# Side-chain substitutions in a minibinder against a DUF4252 domain protein

The site on this DUF4252 domain-containing protein from Cytophagales poses a problem of mixed chemistry. Methionine, leucine and isoleucine side chains lie among amides, charged groups and exposed backbone, so a binder must cover nonpolar surface without leaving polar groups stranded. The starting design is a helical minibinder of 83 residues.

Target sequence: MKKLLLVWVACLLLITTYAQNAKEAIKQFNAYSQLVLEKQFDKALDHVHEGIFEIAPREQMKAILEQTLNNDMMEVEMSMPEVQGVSAIKKIENTHYLKFISKNIVKMRFSTQAIGEGEAAINQVKQGLVAQFGEANVAYDNTTRFFSVTAVKPVIATSVDKKDWKFVTIDSEQLIPMLEKFIPKEILDLKVD

Starting binder sequence: SSLSEKLEKLKDPEHLKDKIKKGLGKVLSLIFIGFLSGNPDGEELMKIFAEVFKNNDFDDDIKIFVEDSDELKIIFMLILDIM

Backbone model:
Amino acid sequence: MKKLLLVWVACLLLITTYAQNAKEAIKQFNAYSQLVLEKQFDKALDHVHEGIFEIAPREQMKAILEQTLNNDMMEVEMSMPEVQGVSAIKKIENTHYLKFISKNIVKMRFSTQAIGEGEAAINQVKQGLVAQFGEANVAYDNTTRFFSVTAVKPVIATSVDKKDWKFVTIDSEQLIPMLEKFIPKEILDLKVD
Amino acid sequence: SSLSEKLEKLKDPEHLKDKIKKGLGKVLSLIFIGFLSGNPDGEELMKIFAEVFKNNDFDDDIKIFVEDSDELKIIFMLILDIM
Repeated sequence: MKKLLLVWVACLLLITTYAQNAKEAIKQFNAYSQLVLEKQFDKALDHVHEGIFEIAPREQMKAILEQTLNNDMMEVEMSMPEVQGVSAIKKIENTHYLKFISKNIVKMRFSTQAIGEGEAAINQVKQGLVAQFGEANVAYDNTTRFFSVTAVKPVIATSVDKKDWKFVTIDSEQLIPMLEKFIPKEILDLKVD
Repeated sequence: SSLSEKLEKLKDPEHLKDKIKKGLGKVLSLIFIGFLSGNPDGEELMKIFAEVFKNNDFDDDIKIFVEDSDELKIIFMLILDIM
């Protein structure tokens, strides 16, 4: 009787610890997303997996992010993501992996200096966005002149210690072969919904 | 002018060089809008942008370094992934 109770208490502690580790990763993803939304790109890049910087050096990513998104040619507003489909934590060698879906809305307004004026200029850009992101994922507000793009992206969280988590967001299939160099194929192929 | 007309004007390397000196961020934003909208001139302009940096010395206040057109496109894809 007493030994069986101790086994049940130990099992409950393991379950709550496992759930807490996954929740910690999501908490850190939300903190990372908040930095991106606030355009604190230098701090946001601290949460990006270092393997990304083998693809594109951190200082170049920082400079181009800041220069491209911080001027009056376009106005960008991002929503906080909705997290869905959180996987179990998988350990491969010395690294823990978690995969989930991030859904957010990216609002973009392009200055007339950038795209010109009038309905034809708007429709030309709209057609391009629709072709790239899909008709169901692109909306245009005639009153505010914002395009809204719905982004649904797999995210891979990685950690050695299950306490400090780094992120790889996957929107572009063209980058997947480069990600294979530092993310196990099993994790890249893991289905989440 | 339209997006295509603005991008076409930047294809002249001396004009692009001058625009970069006056406002790198605005040039990058215009090329990025071309990338987002799938404009063929945007992709060509990434190549010309990389050549201008390869062939010119810019002042210290211009702190980016792009040697390859594929590198700029990859960075734009990574930026889009972050957004």

All structures and binding outcomes here come from prediction, and none from measurement. Each step makes substitutions in the best design so far and is compared with it.

## 1. S1→A + F32→M + L80→F

With S1→A + F32→M + L80→F, predicted binding appears unaffected. At the binder's N-terminus, alanine only grazes target I115 and G116, as serine does. In helix 3, methionine keeps F32's contact with target T68 but loses target M74. In helix 5, phenylalanine preserves L80's contact with target F133 and its backbone hydrogen bond to target K153, so the ring finds no new partner. The starting design is retained.

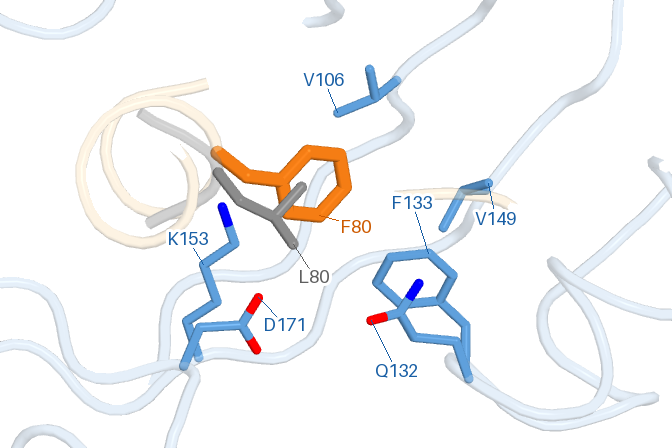
Binder L80→F near target Q132, F133, K153 and D171, with the old side chain in gray, the new one in orange and target residues in blue. Only one of the repeated predictions is pictured each time, with dashes for its possible hydrogen bonds; only those that persist from model to model count as bonds in the text.

## 2. D81→Q

Variant D81→Q is modelled as equivalent to the best design so far. In helix 5, D81 sits close to the like charge of target D171 while hydrogen bonding to that residue's backbone and to target S172. Glutamine removes the repulsion, keeps the backbone bond to target K153 and reaches the backbone of target T169, but gives up S172. The gains and losses may cancel, and D81 stays.

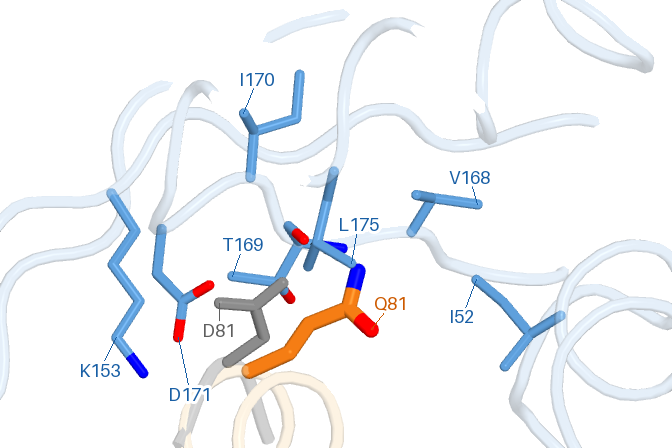
Binder D81→Q with target K153, T169, I170 and D171.

## 3. K6→R + E71→T + M77→H

Predicted affinity is flat for K6→R + E71→T + M77→H. In helix 1, arginine keeps lysine's contacts with target Q113 and A114 and adds a hydrogen bond to the backbone of target T112. In helix 5, threonine loses E71's marginal approach to target P57 and Q60. Histidine stays against target L175 and hydrogen bonds to target Q174, but loses M77's contact with target S172. The new bonds bring no net benefit, and nothing is carried forward.

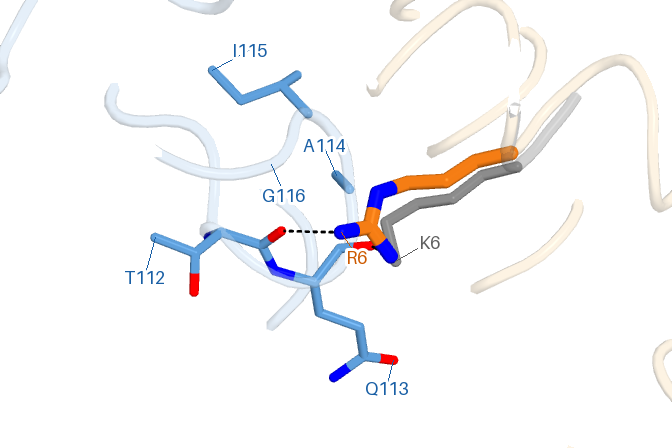
Binder K6→R beside target T112, Q113 and A114.

## 4. I33→L

I33→L is expected to leave binding as it is. In helix 3, isoleucine lies against target M74 and F110, whereas leucine keeps only F110. This nonpolar patch seems to tolerate either branching pattern, and I33 is retained.

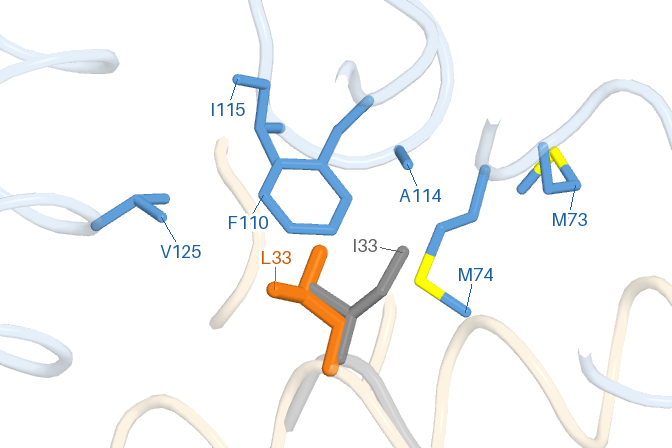
Binder I33→L with target M73, M74 and F110.

## 5. L3→M + F32→Y + K73→F

The L3→M + F32→Y + K73→F variant is predicted to bind far more loosely. In helix 1, methionine loses L3's hold on target I115. Tyrosine at position 32 keeps target M74 but leaves target T68, while phenylalanine in helix 5 settles against target Q174, which K73 only skims.

The binder also moves on the target, and its K6 stops resting against target Q113 and A114. A loosened helix 1 or a poorly accommodated tyrosine hydroxyl could be responsible, but the causes cannot be separated. The variant is dropped.

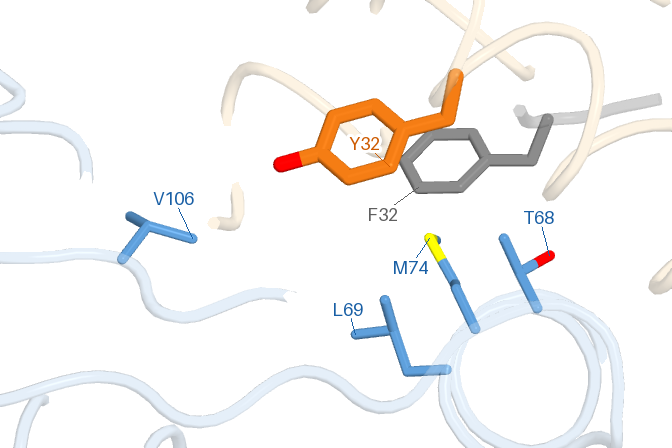
Binder F32→Y with target T68, L69, M74 and V106.

## 6. S29→A

The model estimates that S29→A does not change binding. This helix 3 serine hydrogen bonds to target N71 and the backbone of target T68, while alanine keeps only the contact with target M73. Those bonds may do little more than repay the cost of taking a hydroxyl out of water, or alanine's preference for helices may compensate. S29 stays.

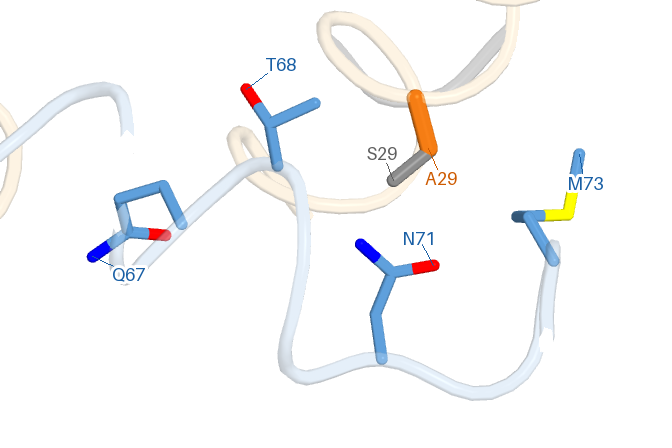
Binder S29→A with target T68, N71 and M73.

## 7. G25→R + L78→P + D81→S

In the presence of G25→R + L78→P + D81→S, predicted binding is greatly diminished. In helix 3, arginine replaces glycine's backbone bonds to target Q67 and N71 with contact at Q67 and a bond to the backbone of target N70. Binder K26 also loses its salt bridge to target D72.

L78 lies among target I52, M61 and L175. Proline keeps only M61 of these, adding target L65. Serine at position 81 touches target T169 but loses the aspartate's hydrogen bonds. Proline lacks the amide hydrogen that a helix needs, making distortion of helix 5 a plausible cause, though it is not tested alone. All three substitutions are discarded.

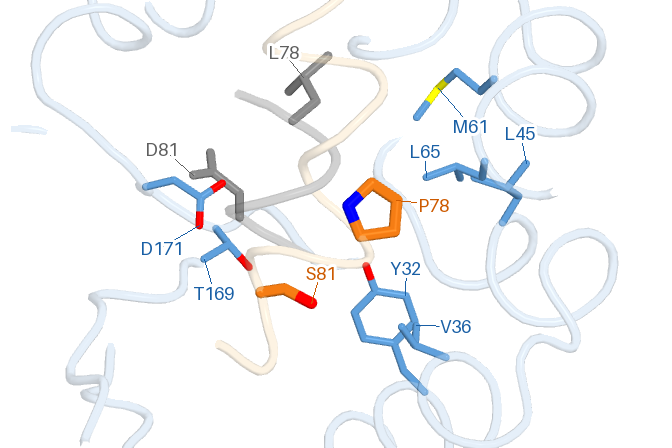
Binder D81→S and L78→P with target M61, L65, T169 and D171.

## 8. S2→V

Variant S2→V behaves in the prediction much like the best design so far. Serine at the N-terminus only brushes target I115 and Q124. Valine rests against target I115 and G116, but binder K6 loses contact with target A114. Extra nonpolar contact at a probably mobile chain end seems to be worth little, and S2 remains.

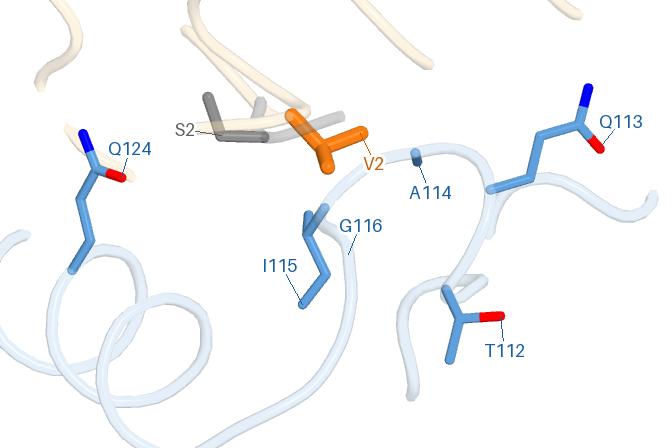
Binder S2→V near target A114, I115, G116 and Q124.

## 9. G23→N + F65→H + L80→S

Predicted affinity rises with G23→N + F65→H + L80→S. Loop position 23 has no lasting contact with the target as either glycine or asparagine. In another loop, histidine preserves F65's backbone hydrogen bond to target Q60. Serine at position 80 keeps the backbone bond to target K153 and gives up leucine's contact with target F133.

No new contact explains the gain. All three replacements are more polar and may better suit partly exposed positions, but none can be credited individually. This variant becomes the best design so far.

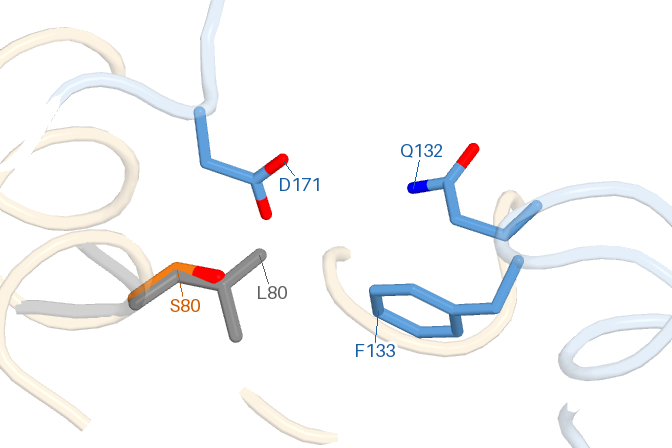
Binder L80→S with target Q132, F133 and D171.

## 10. D61→F

D61→F is expected to weaken binding severely. The aspartate lies in a binder loop and makes no persistent contact with the target. The variant cannot be placed reliably on the target, so its contacts offer no explanation. Aspartate may help shape the loop or keep it solvated, roles that phenylalanine would fill poorly. D61 is kept.

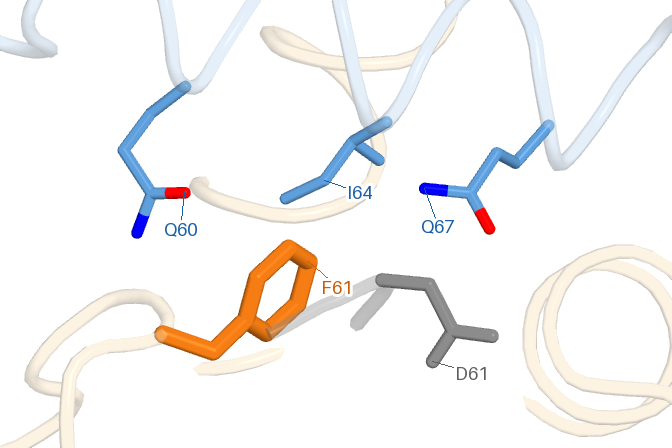
Binder D61→F, with the variant laid onto the earlier design's pose, near target Q60, I64 and Q67.

## 11. L28→S + F76→I + S80→Y

The L28→S + F76→I + S80→Y variant is likely, by prediction, to bind much more loosely. In helix 3, serine adds a hydrogen bond to L28's contact with target T68 but offers less nonpolar surface. In helix 5, isoleucine hardly reaches target I64, which F76 lies against. Tyrosine at position 80 keeps the backbone bond to target K153, touches target F133 and hydrogen bonds to target D171.

Meanwhile, binder helix 1 loses hydrogen bonds to target Q113, I115 and Q124. These losses and the thinner nonpolar cover may outweigh the new bonds. The variant is set aside.

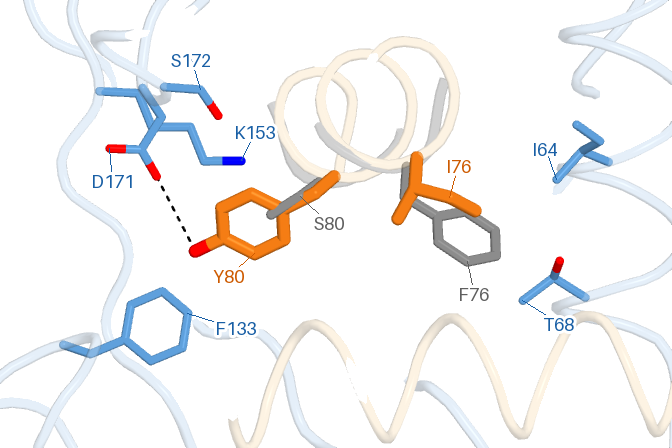
Binder S80→Y and F76→I with target I64, F133, K153 and D171.

## 12. K6→N

The model estimates that K6→N improves binding. Lysine in helix 1 lies along target Q113 and A114 and hydrogen bonds to the backbone of Q113. Asparagine gives up that packing but bonds to the backbones of both residues.

A short amide has less flexibility to lose on binding, which may suit this exposed stretch of backbone. That would also fit step 3, where the long, flexible arginine gains a bond in a variant with no net benefit. N6 joins the best design so far.

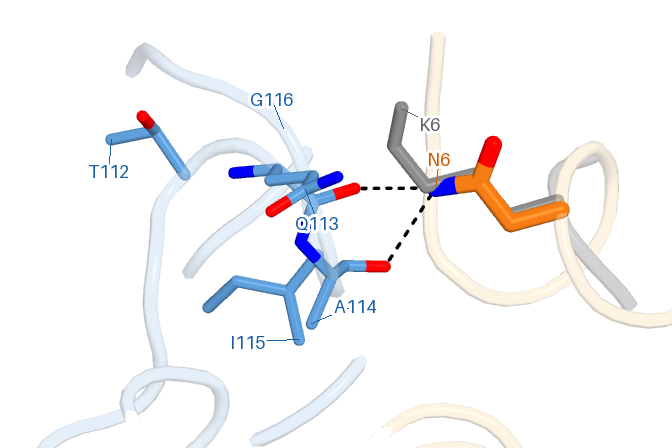
Binder K6→N beside target Q113, A114 and I115.

## 13. L28→Y + K63→N + K73→Q

With L28→Y + K63→N + K73→Q, predicted binding appears diminished. Tyrosine keeps L28's contacts with target I64 and T68 and adds target Q67. Loop residue K63 and helix 5 residue K73 only graze target A63 and Q174, respectively, and their replacements lose even that.

The contacts do not clearly explain the decline. The ring may fit less well than leucine, or the lysines' positive charge may help near the target's acidic residues. None of the substitutions is kept.

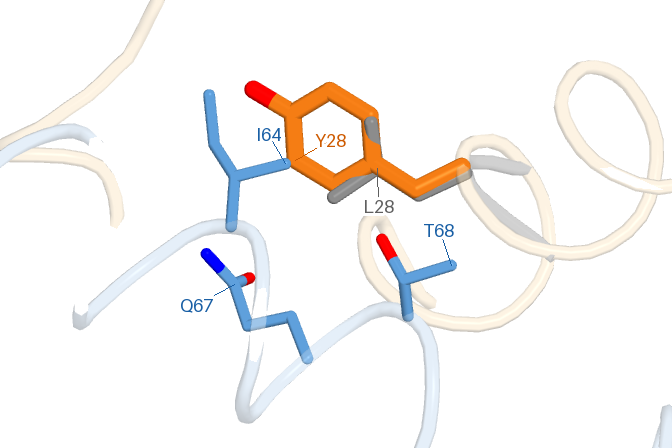
Binder L28→Y with target I64, Q67 and T68.

## 14. L28→F + I74→L + L78→V

Variant L28→F + I74→L + L78→V is modelled as a weaker binder. Phenylalanine at position 28 still meets target I64 and T68. In helix 5, position 74 switches from target M178 to target I55, while valine keeps L78's partners, target I52, M61 and L175.

With so few partners changed, shape may matter: valine is smaller than leucine and less suited to a helix. Every variant that replaces L28 is also predicted to bind less well, although each carries other substitutions. The best design so far is unchanged.

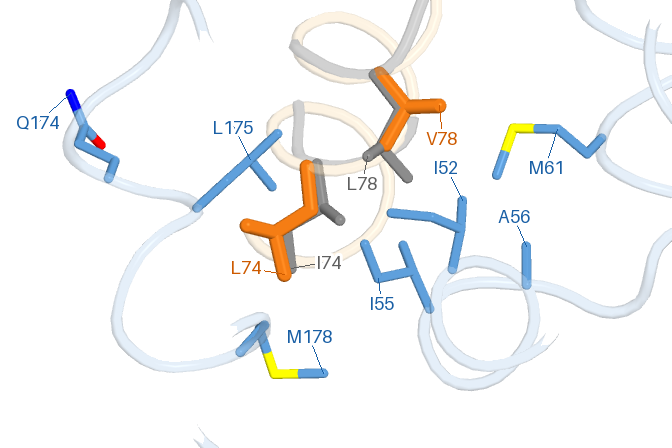
Binder L78→V and I74→L with target I52, I55, M61, L175 and M178.

## 15. S1→M + S2→T + I82→M

Predicted affinity stays level with S1→M + S2→T + I82→M. Both serines only skim the target around I115. Methionine at position 1 gains a backbone bond to target G116, while threonine remains peripheral. At the end of helix 5, methionine trades I82's contact with target V36 for target L45 and L65. One nonpolar fit seems about as good as the other, and the variant is not adopted.

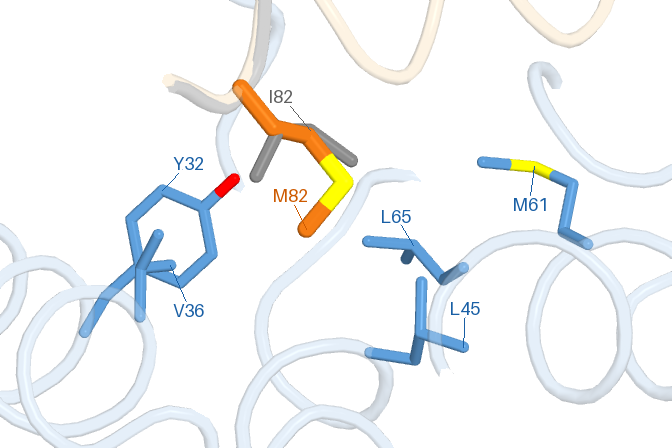
Binder I82→M with target V36, L45 and L65.

## 16. L36→Q + I64→V + E71→H

L36→Q + I64→V + E71→H is expected to weaken binding. In helix 3, L36 lies loosely against a mostly nonpolar patch of target M74, M108, L129, Q132 and F133, and glutamine no longer reaches the methionines. In the binder's loop, valine at position 64 keeps target I64 but loses target A63. Histidine loses the hydrogen bond that E71 now makes to target Q60 and only brushes target I55 and P57. Any of these losses could contribute, and the variant is dropped.

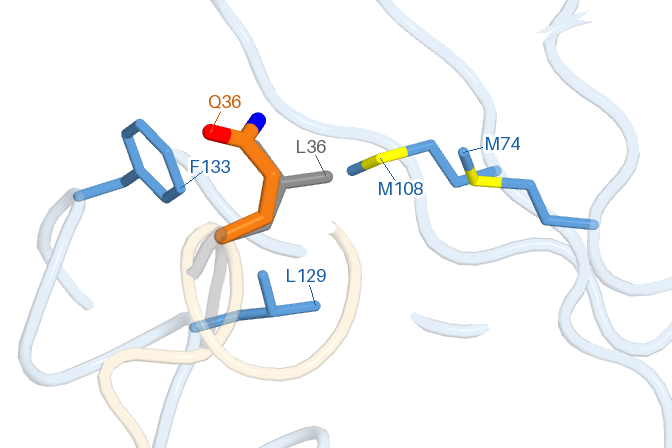
Binder L36→Q with target M74, M108, L129 and F133.

## The resulting design

The best design overall comes from step 12 and carries K6→N + G23→N + F65→H + L80→S. It is predicted to bind better than the starting design, with a confidently modelled interface.

Final binder sequence: SSLSENLEKLKDPEHLKDKIKKNLGKVLSLIFIGFLSGNPDGEELMKIFAEVFKNNDFDDDIKIHVEDSDELKIIFMLISDIM

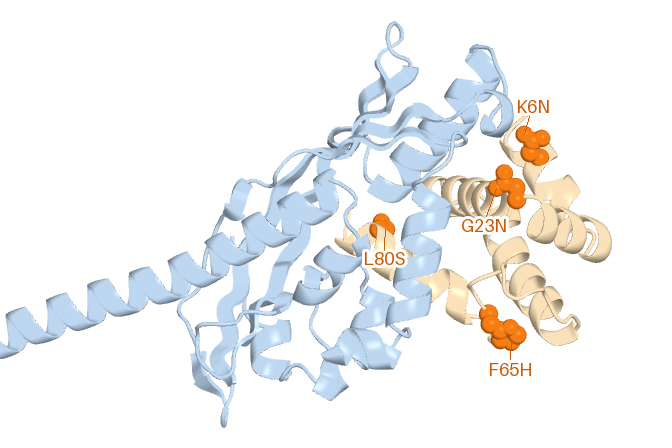
The whole final complex, with the target in pale blue, the binder in pale orange and side chains that differ from the start as orange spheres.

## What the predictions favor at this site

The predictions favor a nonpolar core supplied by binder helices 3 and 5. In helix 3, L28, L30, F32 and I33 cover target I64, T68, M73, M74 and F110, with leucine also tolerated at position 33. In helix 5, I74, I75, F76, L78 and I79 cover target I52, A56, M61, I64, L65, L175 and M178. Binder L3 adds contact with target I115 and V125.

Around this core, the favored design is polar. The clearest single gain is a short amide at binder position 6, facing the backbone of target Q113 and A114. Binder K26 pairs with target D72, and binder E71 bonds to target Q60. Binder positions 65 and 80 bond through their backbones and accept polar side chains, which are favored as a group with N23. Binder positions 1, 2, 29 and 81 tolerate some variation.

The predictions argue most directly against phenylalanine in place of binder D61, even though that aspartate makes no lasting target contact. On evidence from combined substitutions, they also disfavor proline in helix 5, replacing L28, and smaller or more polar side chains at binder positions 36, 76 and 78. Added contacts alone are a poor guide to predicted binding at this site.